# Mutating a nanobody against ApaG

The target is the bacterial Co2+/Mg2+ efflux protein ApaG.

Target sequence: MNNVEIISNIIYLENQSDPSLPLHMFSYNIEIENKLDDSIQLLNRHWEITDGNGVMNIVNGKGVVGLQPIIEQNEKFSYSSFCPIPTEFGIMNGWYEMKTSSGMSFKANIPTINLFTPTSKKN

Starting nanobody, numbered sequentially like the target: DVQLVESGGGLVQAGGSLGLSCAASGTIRSSGIAGWYRQAPGKQREMVATSIGGTDTNYADSAKGRFTISRDNAKNTVYLQMNSLKPEDTAVYYCNYEVFLGLYYYDYYWGQGTQVTVSS

This is the structural model for those sequences.
Amino acid sequence: MNNVEIISNIIYLENQSDPSLPLHMFSYNIEIENKLDDSIQLLNRHWEITDGNGVMNIVNGKGVVGLQPIIEQNEKFSYSSFCPIPTEFGIMNGWYEMKTSSGMSFKANIPTINLFTPTSKKN
Amino acid sequence: DVQLVESGGGLVQAGGSLGLSCAASGTIRSSGIAGWYRQAPGKQREMVATSIGGTDTNYADSAKGRFTISRDNAKNTVYLQMNSLKPEDTAVYYCNYEVFLGLYYYDYYWGQGTQVTVSS
């Protein structure tokens, strides 16, 4: 049972994309809700970004958007960032590395984010 | 490097309006994400609105229909127009700029914040 709820929304950024390069830019918004009985701190992010050619890029980074937020019980944290891929479709998998105020470390899995350009969605 | 300075904060009555500005000391690329976040007393910083490339926007549910983000790239300035303000909008408002450097490398810039207080 997952007591850290993660919801994502994805938007294709046509004006920031150039298919002739190629470059397809997506914006994602993440909302994290802490339903644990303890406060948690987001320490690190891990992303596995697979494009339509099967090429995977791994991103490991400290925090999100330059922050390591502490999320109290029943509170939410949200942020936006962006993800480029060279193909018309791809996927993002990942997790956040979290620590409770009591000192327990765990991974909060992020539901798979599907990256589709408007053209690829019509298939 | 880019330095961000917020202005326009202050005290306003519930139902009122307030406009925030964020001036950048360097060139803000149109491909970056400019955003406004806020931090209420005892709360974590939360996203309010983002502007990507000056044409694409995203809003937190609490801001939709009341707040408008805009950019003037010629003036290196990002704005947040806040209408129908509520006491729960009381927070320090921070502007943020996120720049893609290539191959999943990013720079993040934050301002020092401007206080908004909404009285009932």

All structures and binding changes described here are computational predictions, and none was observed experimentally.

## 1. E98F and Y104R

Both mutations lay in the nanobody's CDR3. E98 had hydrogen-bonded to target S81 and rested against F82, while Y104 had contacted target I49, N57, V59 and P84. The result was a large predicted loss, and the starting design remained the baseline. The mutant could not be placed reliably on the target, so its contacts offered no explanation.

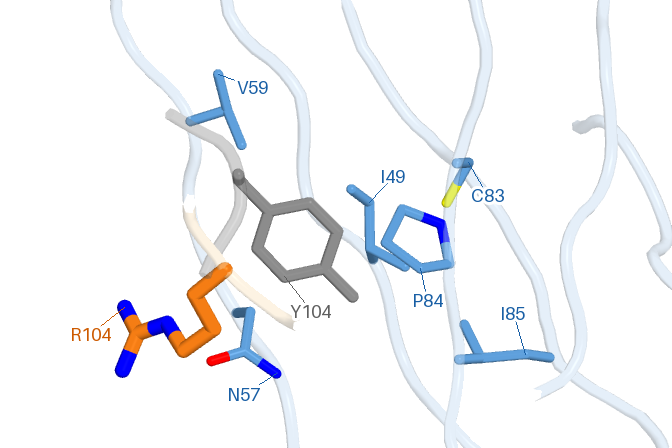
Y104R near target I49, N57, V59 and P84, with the old side chain gray, the new one orange and target residues blue. Dashes in these pictures mark polar contacts in a single prediction; some don't hold up in repeat predictions, and the text doesn't count them.

## 2. T55M

In CDR2, T55 had only grazed target N15. Methionine was predicted to be neutral and was not kept. It found no lasting partner, suggesting that this position lay too far out for a longer hydrophobic side chain to help.

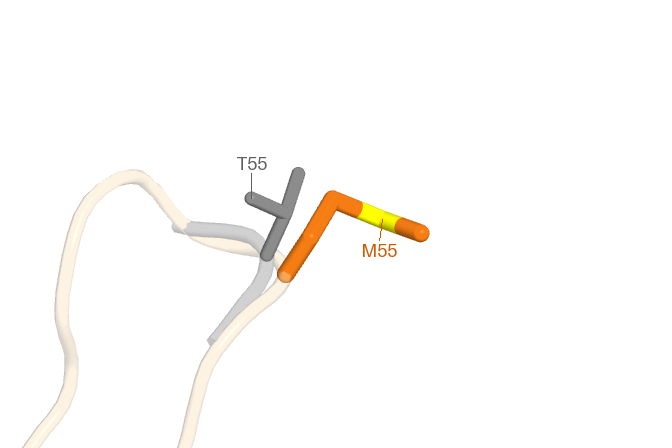
T55M, with the old binder overlaid on the new pose and no target residue close enough to draw.

## 3. N58H and Y104M

N58 of CDR2 had hydrogen-bonded to target S80, and Y104 had lain against target I49, N57, V59 and P84. Computed binding hardly moved, and the baseline stood. H58 bonded to target N29 instead, while M104 retained only N57 and V59. An uncharged, hydrophobic replacement thus seemed tolerable at 104, unless H58 was compensating for it.

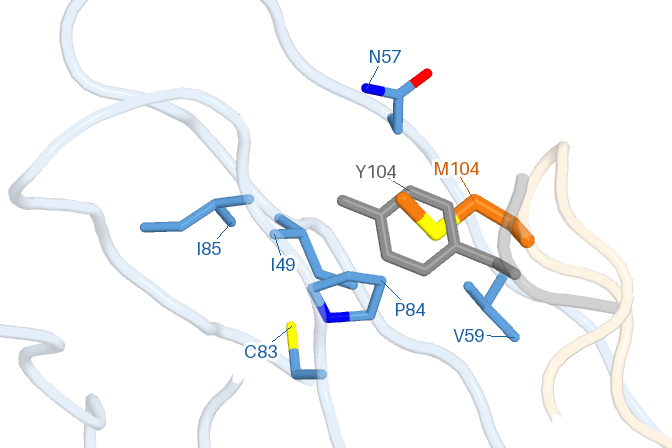
Y104M beside target I49, N57, V59 and P84.

## 4. S31K and T55G

S31 of CDR1 had brushed target Q16 and F82, and T55 had brushed target N15. Predicted affinity was essentially unchanged, so neither mutation was retained. K31 only skimmed N15 and Q16, and G55 made no persistent contact, as might be expected of peripheral positions.

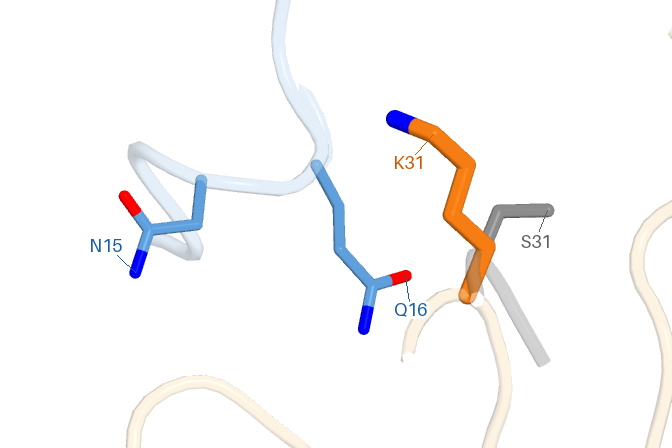
S31K near target N15 and Q16.

## 5. G32N and L103Y

G32 in CDR1 had made marginal contact with target F82, as had L103 in CDR3 with target N57. The mutant was a better predicted binder and became the baseline. N32 stayed marginal, but Y103 settled against target L23, P84 and I85 and hydrogen-bonded to the backbone of P22. A ring with a polar tip suits such a nonpolar patch with an exposed backbone, making tyrosine the likelier contributor, although it was not tested alone.

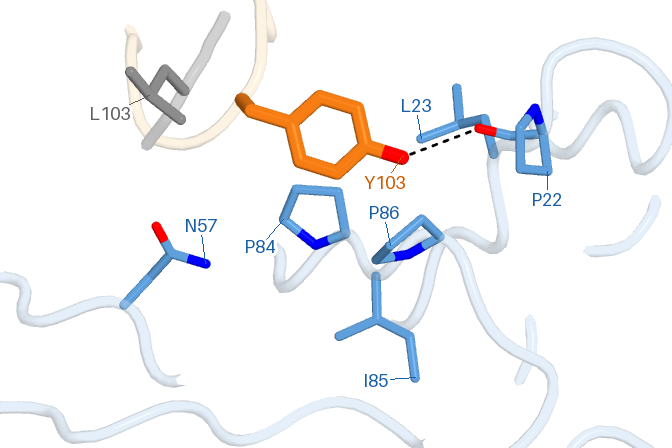
L103Y among target P22, L23, N57, P84, I85 and P86.

## 6. I33M and Y106V

I33 of CDR1 had covered target S80, S81 and F82. Y106 of CDR3 had leaned on target F82 and bonded to its backbone. Predicted affinity rose, and both mutations joined the baseline. M33 touched the same three residues, and V106 stayed against F82 without the hydrogen bond. Nanobody I52 also reached F82, and framework Q44 engaged target P69 and I70, though some contacts elsewhere lapsed. The nanobody may have seated itself better, but the contacts did not single out either mutation.

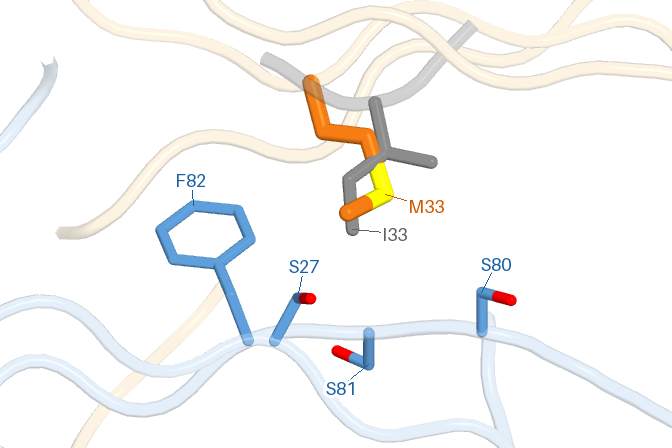
I33M beside target S27, S80, S81 and F82.

## 7. M33S and Y108L

M33 had spanned target S80 to F82, while Y108 in CDR3 had contacted target V65 and hydrogen-bonded to S81. Computed binding went down sharply, and the pair was discarded. S33 reached only F82, and L108 kept V65 but had no hydroxyl for S81. Nanobody I52 and F100 both lost F82, so the smaller side chains probably loosened the fit around that ring.

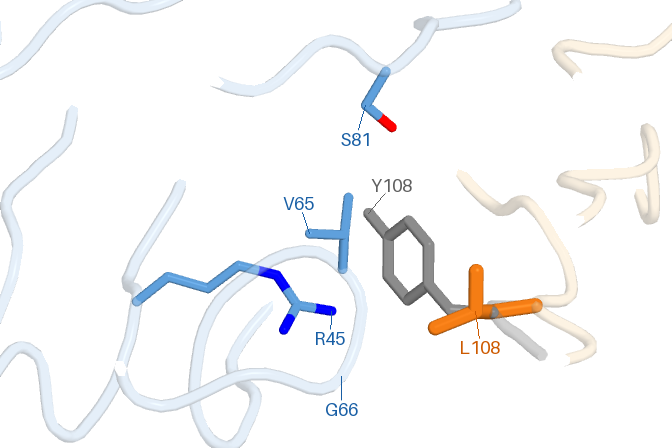
Y108L with target R45, V65, G66 and S81.

## 8. I52D and F100Y

I52 of CDR2 had touched target L13, Q16 and F82, and F100 of CDR3 had touched target M25, F82 and P84. This pair was predicted to be strongly deleterious and was dropped. D52 stayed by L13 and Q16, and Y100 lay against L23, M25 and P84, but both left F82. That separation, along with a carboxylate placed beside a leucine, could account for the result.

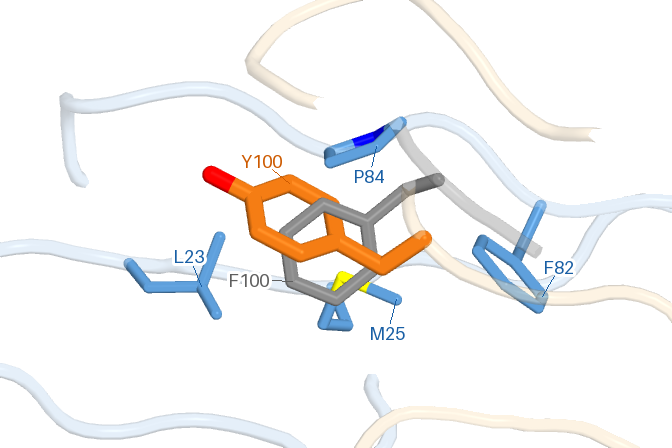
F100Y with target L23, M25, F82 and P84.

## 9. T55S and Y103H

T55 had sat at the edge of target N15 and Q16. Y103 had bonded to the target P22 backbone and covered P22, L23, I85 and P86. A large predicted loss followed, leaving the baseline in place. S55 gained a hydrogen bond to N15, but H103 held no stable contact, and neighboring Y104 lost its bonds to target D51 and P84. Since earlier mutations at 55 had seemed harmless, the shorter, more polar ring at 103 was the likelier cause.

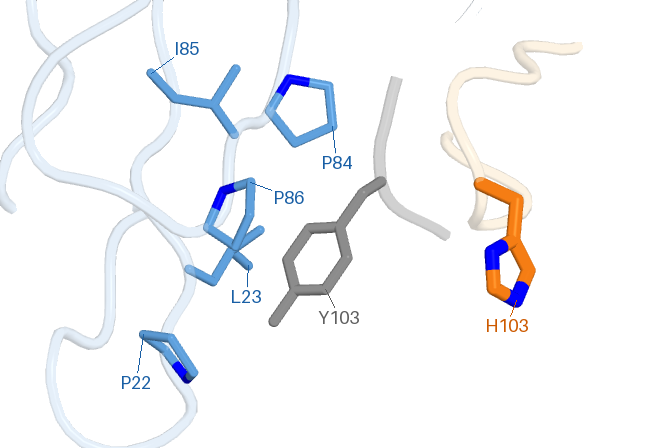
Y103H near target P22, L23, P84, I85 and P86.

## 10. E98Q and F100L

E98 had hydrogen-bonded to target S81 and rested on F82, and F100 had contacted target M25, F82 and P84. Together the mutations were predicted to be neutral, and the baseline was unchanged. Q98 added a bond to the target S80 backbone, whereas L100 lost M25 and nanobody Y104 lost two hydrogen bonds. Opposing effects may have cancelled.

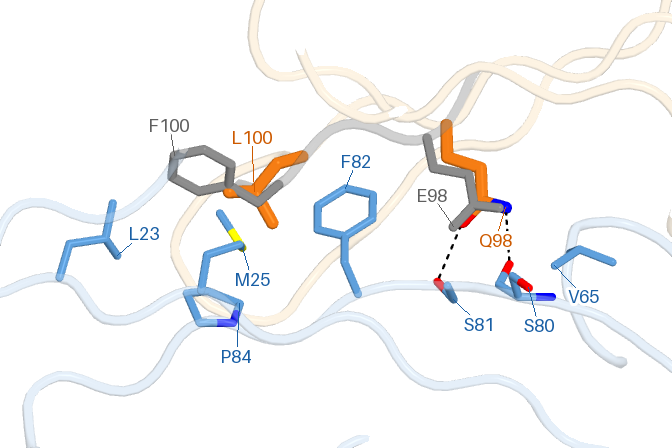
E98Q and F100L with target L23, M25, S80, S81, F82 and P84.

## 11. E98Q and V106D

Here the mutation of E98, the partner of target S81 and F82, was paired with one at V106, which had also touched F82. Predicted affinity fell, and the mutant was set aside. Q98 again bonded to S80 and S81, and D106 formed a salt bridge with target R45. However, nanobody positions 52, 98 and 106 all lost F82, and the ion pair apparently could not repay that nonpolar contact.

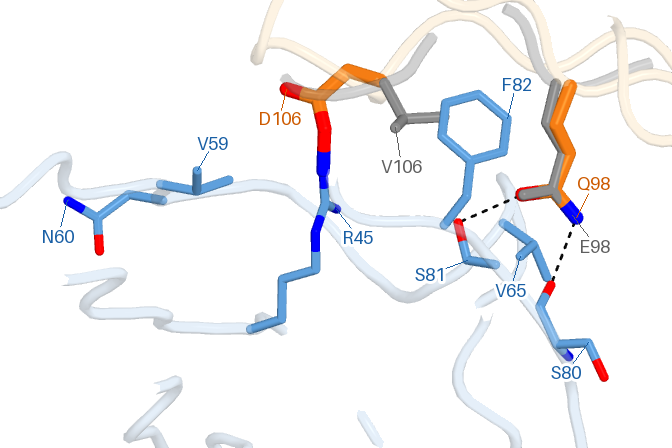
E98Q and V106D with target R45, V65, S80, S81 and F82.

## 12. I52V and Y104R

I52 had contacted target L13, Q16 and F82. Y104 now lay against target I49, N57, I85 and P86, hydrogen-bonding to D51 and N57 and pairing backbones with P84. The mutant was a far poorer predicted binder and was not kept. The shorter V52 missed F82, while R104 traded all of tyrosine's partners for target V59 and the I58 backbone. Both mutants carrying Y104R had now fared badly, hinting that a charged chain did not suit this site.

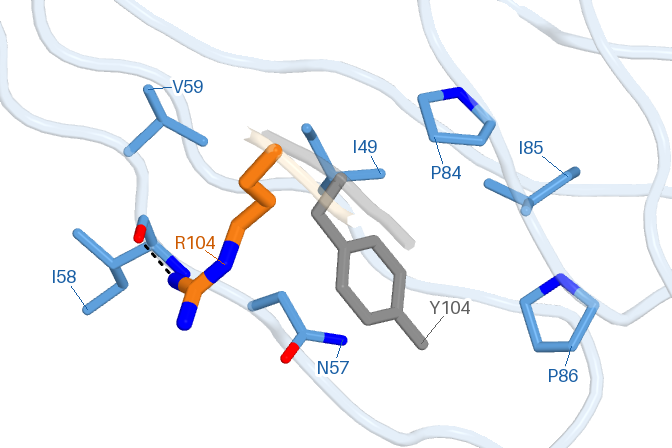
Y104R among target I49, N57, I58, V59, P84, I85 and P86.

## 13. M33Y and E98V

Both M33 and E98 had contacted target S81 and F82, with M33 also reaching S80 and E98 hydrogen-bonding to S81. Computed binding dropped steeply, and the baseline held. Y33 lost S81, and V98 merely skimmed all three residues. Valine could neither reach as far nor bond to serine, and the rigid tyrosine may have fitted less well than methionine.

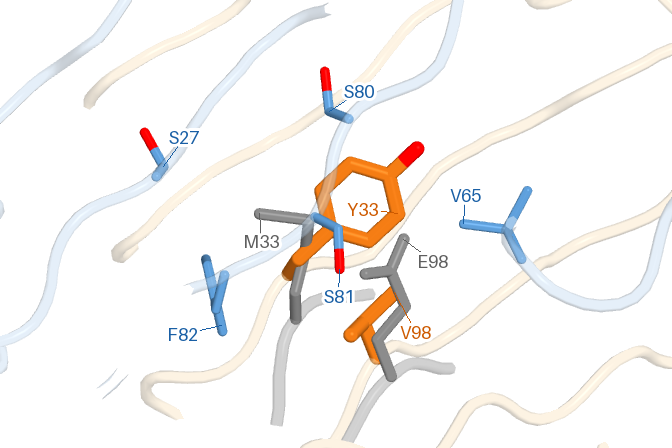
M33Y and E98V with target S27, V65, S80, S81 and F82.

## 14. V106K

V106 had rested against target F82. Lysine alone gave a predicted loss and was rejected. K106 kept that contact and even added hydrogen bonds to target S81 and the F82 backbone, but nanobody Y103 lost target P22 and Y104 lost D51. As with aspartate, a charge here seemed to gain local polar contacts while unsettling the rest of CDR3.

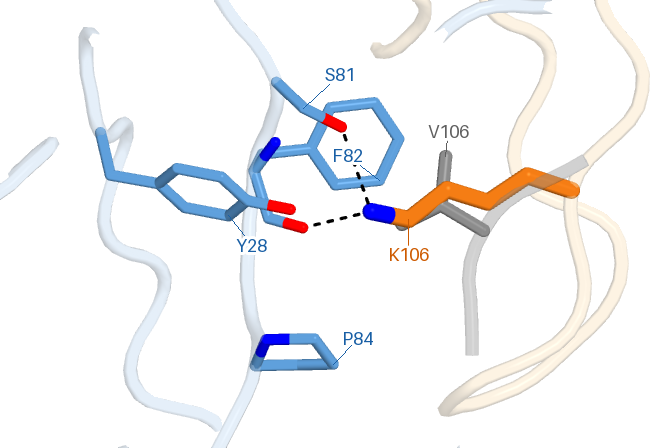
V106K with target Y28, S81, F82 and P84.

## 15. T50S and G53S

In CDR2, T50 had lightly touched target S80, and G53 had lightly touched target Q16. The pair was predicted to be highly deleterious and was not adopted. S50 remained marginal and S53 gained a bond to Q16, yet nanobody I52 and E98 lost target F82, and D56 lost L13. The original residues may have maintained the loop's shape, although the local contacts explained little.

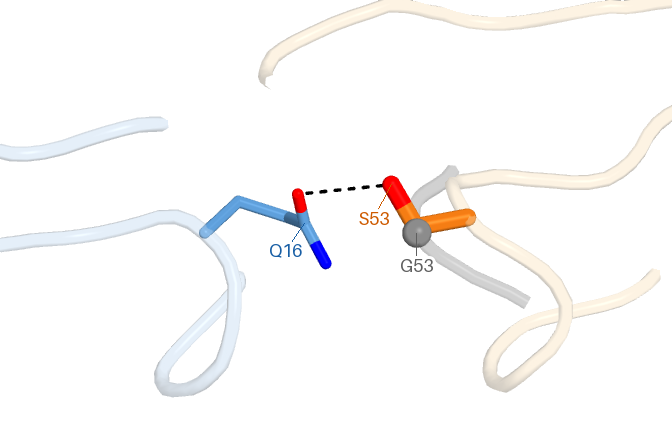
G53S beside target Q16.

## 16. E98Q

E98, hydrogen-bonded to target S81 and lying against F82, was now mutated alone. Computed binding went up, and Q98 entered the baseline. It preserved those contacts and added a bond to the target S80 backbone, although nanobody Y108 lost its bond to S81. An amide can donate to a backbone carbonyl, unlike a carboxylate, and is less costly to bury. The result also implied that F100L and V106D had masked this benefit earlier.

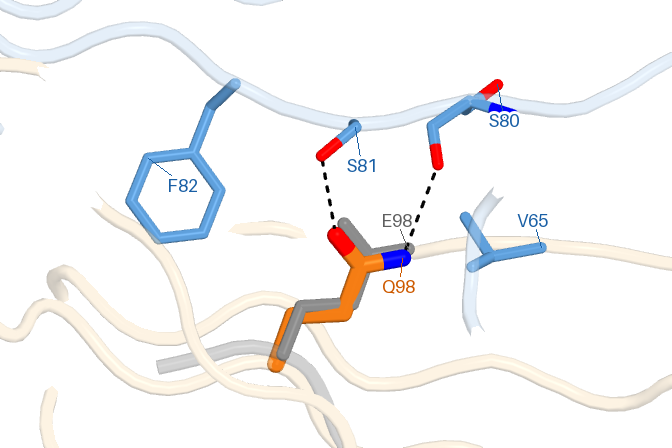
E98Q with target V65, S80, S81 and F82.

## 17. S31Y and Y104E

S31 had lacked a consistent partner, whereas Y104 had engaged target I49, D51, N57, P84, I85 and P86. Predicted affinity fell substantially, and the baseline stayed. Y31 reached target M25, but E104 only grazed target I58. Removing the ring and introducing a negative charge near target D51 probably dislodged this part of CDR3.

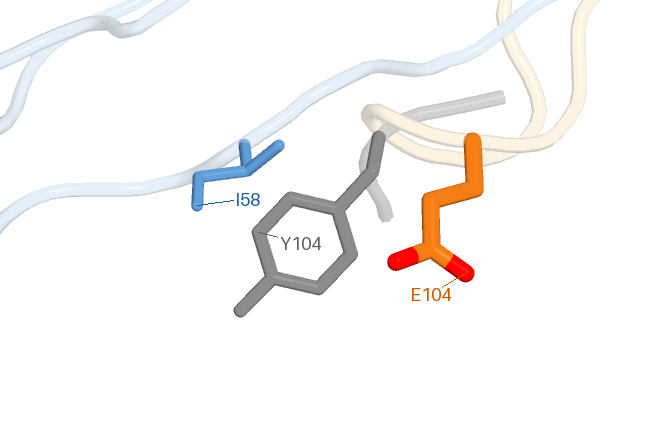
Y104E near target I58, with the old binder overlaid on the new pose.

## 18. D56Y and F100H

D56 of CDR2 had touched only target L13, and F100 had contacted target L23, F82 and P84. The mutant showed a predicted gain and became the baseline. Y56 spread across target L13, N15 and Q16 and hydrogen-bonded to the backbones of E14 and N15. H100 kept phenylalanine's partners and added M25. The broader footprint of Y56 was the more obvious explanation, but neither mutation was isolated.

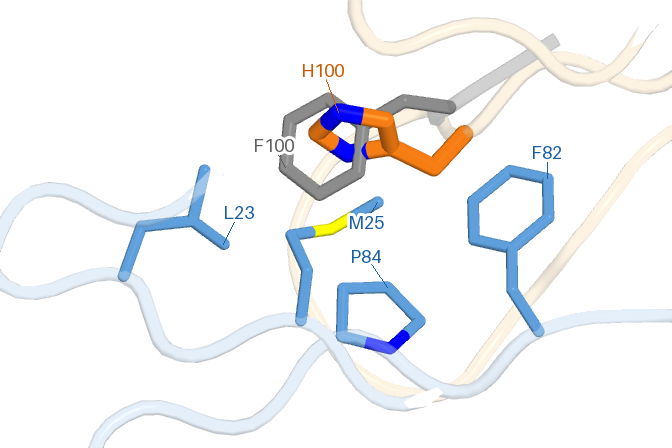
F100H with target L23, M25, F82 and P84.

## The final design and what ApaG favors

The best design carried G32N, I33M, D56Y, E98Q, F100H, L103Y and Y106V. It was a much better predicted binder than the start, with a confidently modelled interface.

Final sequence: DVQLVESGGGLVQAGGSLGLSCAASGTIRSSNMAGWYRQAPGKQREMVATSIGGTYTNYADSAKGRFTISRDNAKNTVYLQMNSLKPEDTAVYYCNYQVHLGYYYVDYYWGQGTQVTVSS

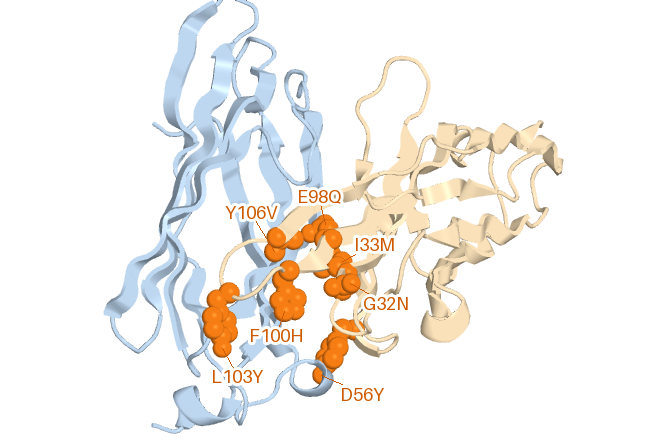
The final complex, with the target pale blue, the nanobody pale orange and the mutated side chains as orange spheres.

The predictions favored an uncharged cluster around target S80 to F82. In the nanobody, this meant flexible methionine at 33, isoleucine at 52, a hydrogen-bonding amide at 98, a compact ring at 100 and a small nonpolar residue at 106.

Around this center, they favored nanobody tyrosines that combined surface contact with hydrogen bonds: Y103 at target P22, L23 and P84 to P86, Y104 at target I49, D51 and N57, and Y56 at target L13 to Q16. Nanobody Y108 and framework Q44, R45 and W110 completed the interface along target V65 to I70.

The predictions argued against charges at nanobody positions 104 and 106. With less certainty, because the mutations came in pairs, they also disfavored smaller residues at 33, 52, 103 and 108, hydrophobic residues at 98, and changes at 50 and 53. Positions 31 and 55 offered little. A new hydrogen bond or salt bridge did not raise predicted affinity when it came at the cost of contact with target F82 or the hold of the CDR3 tyrosines.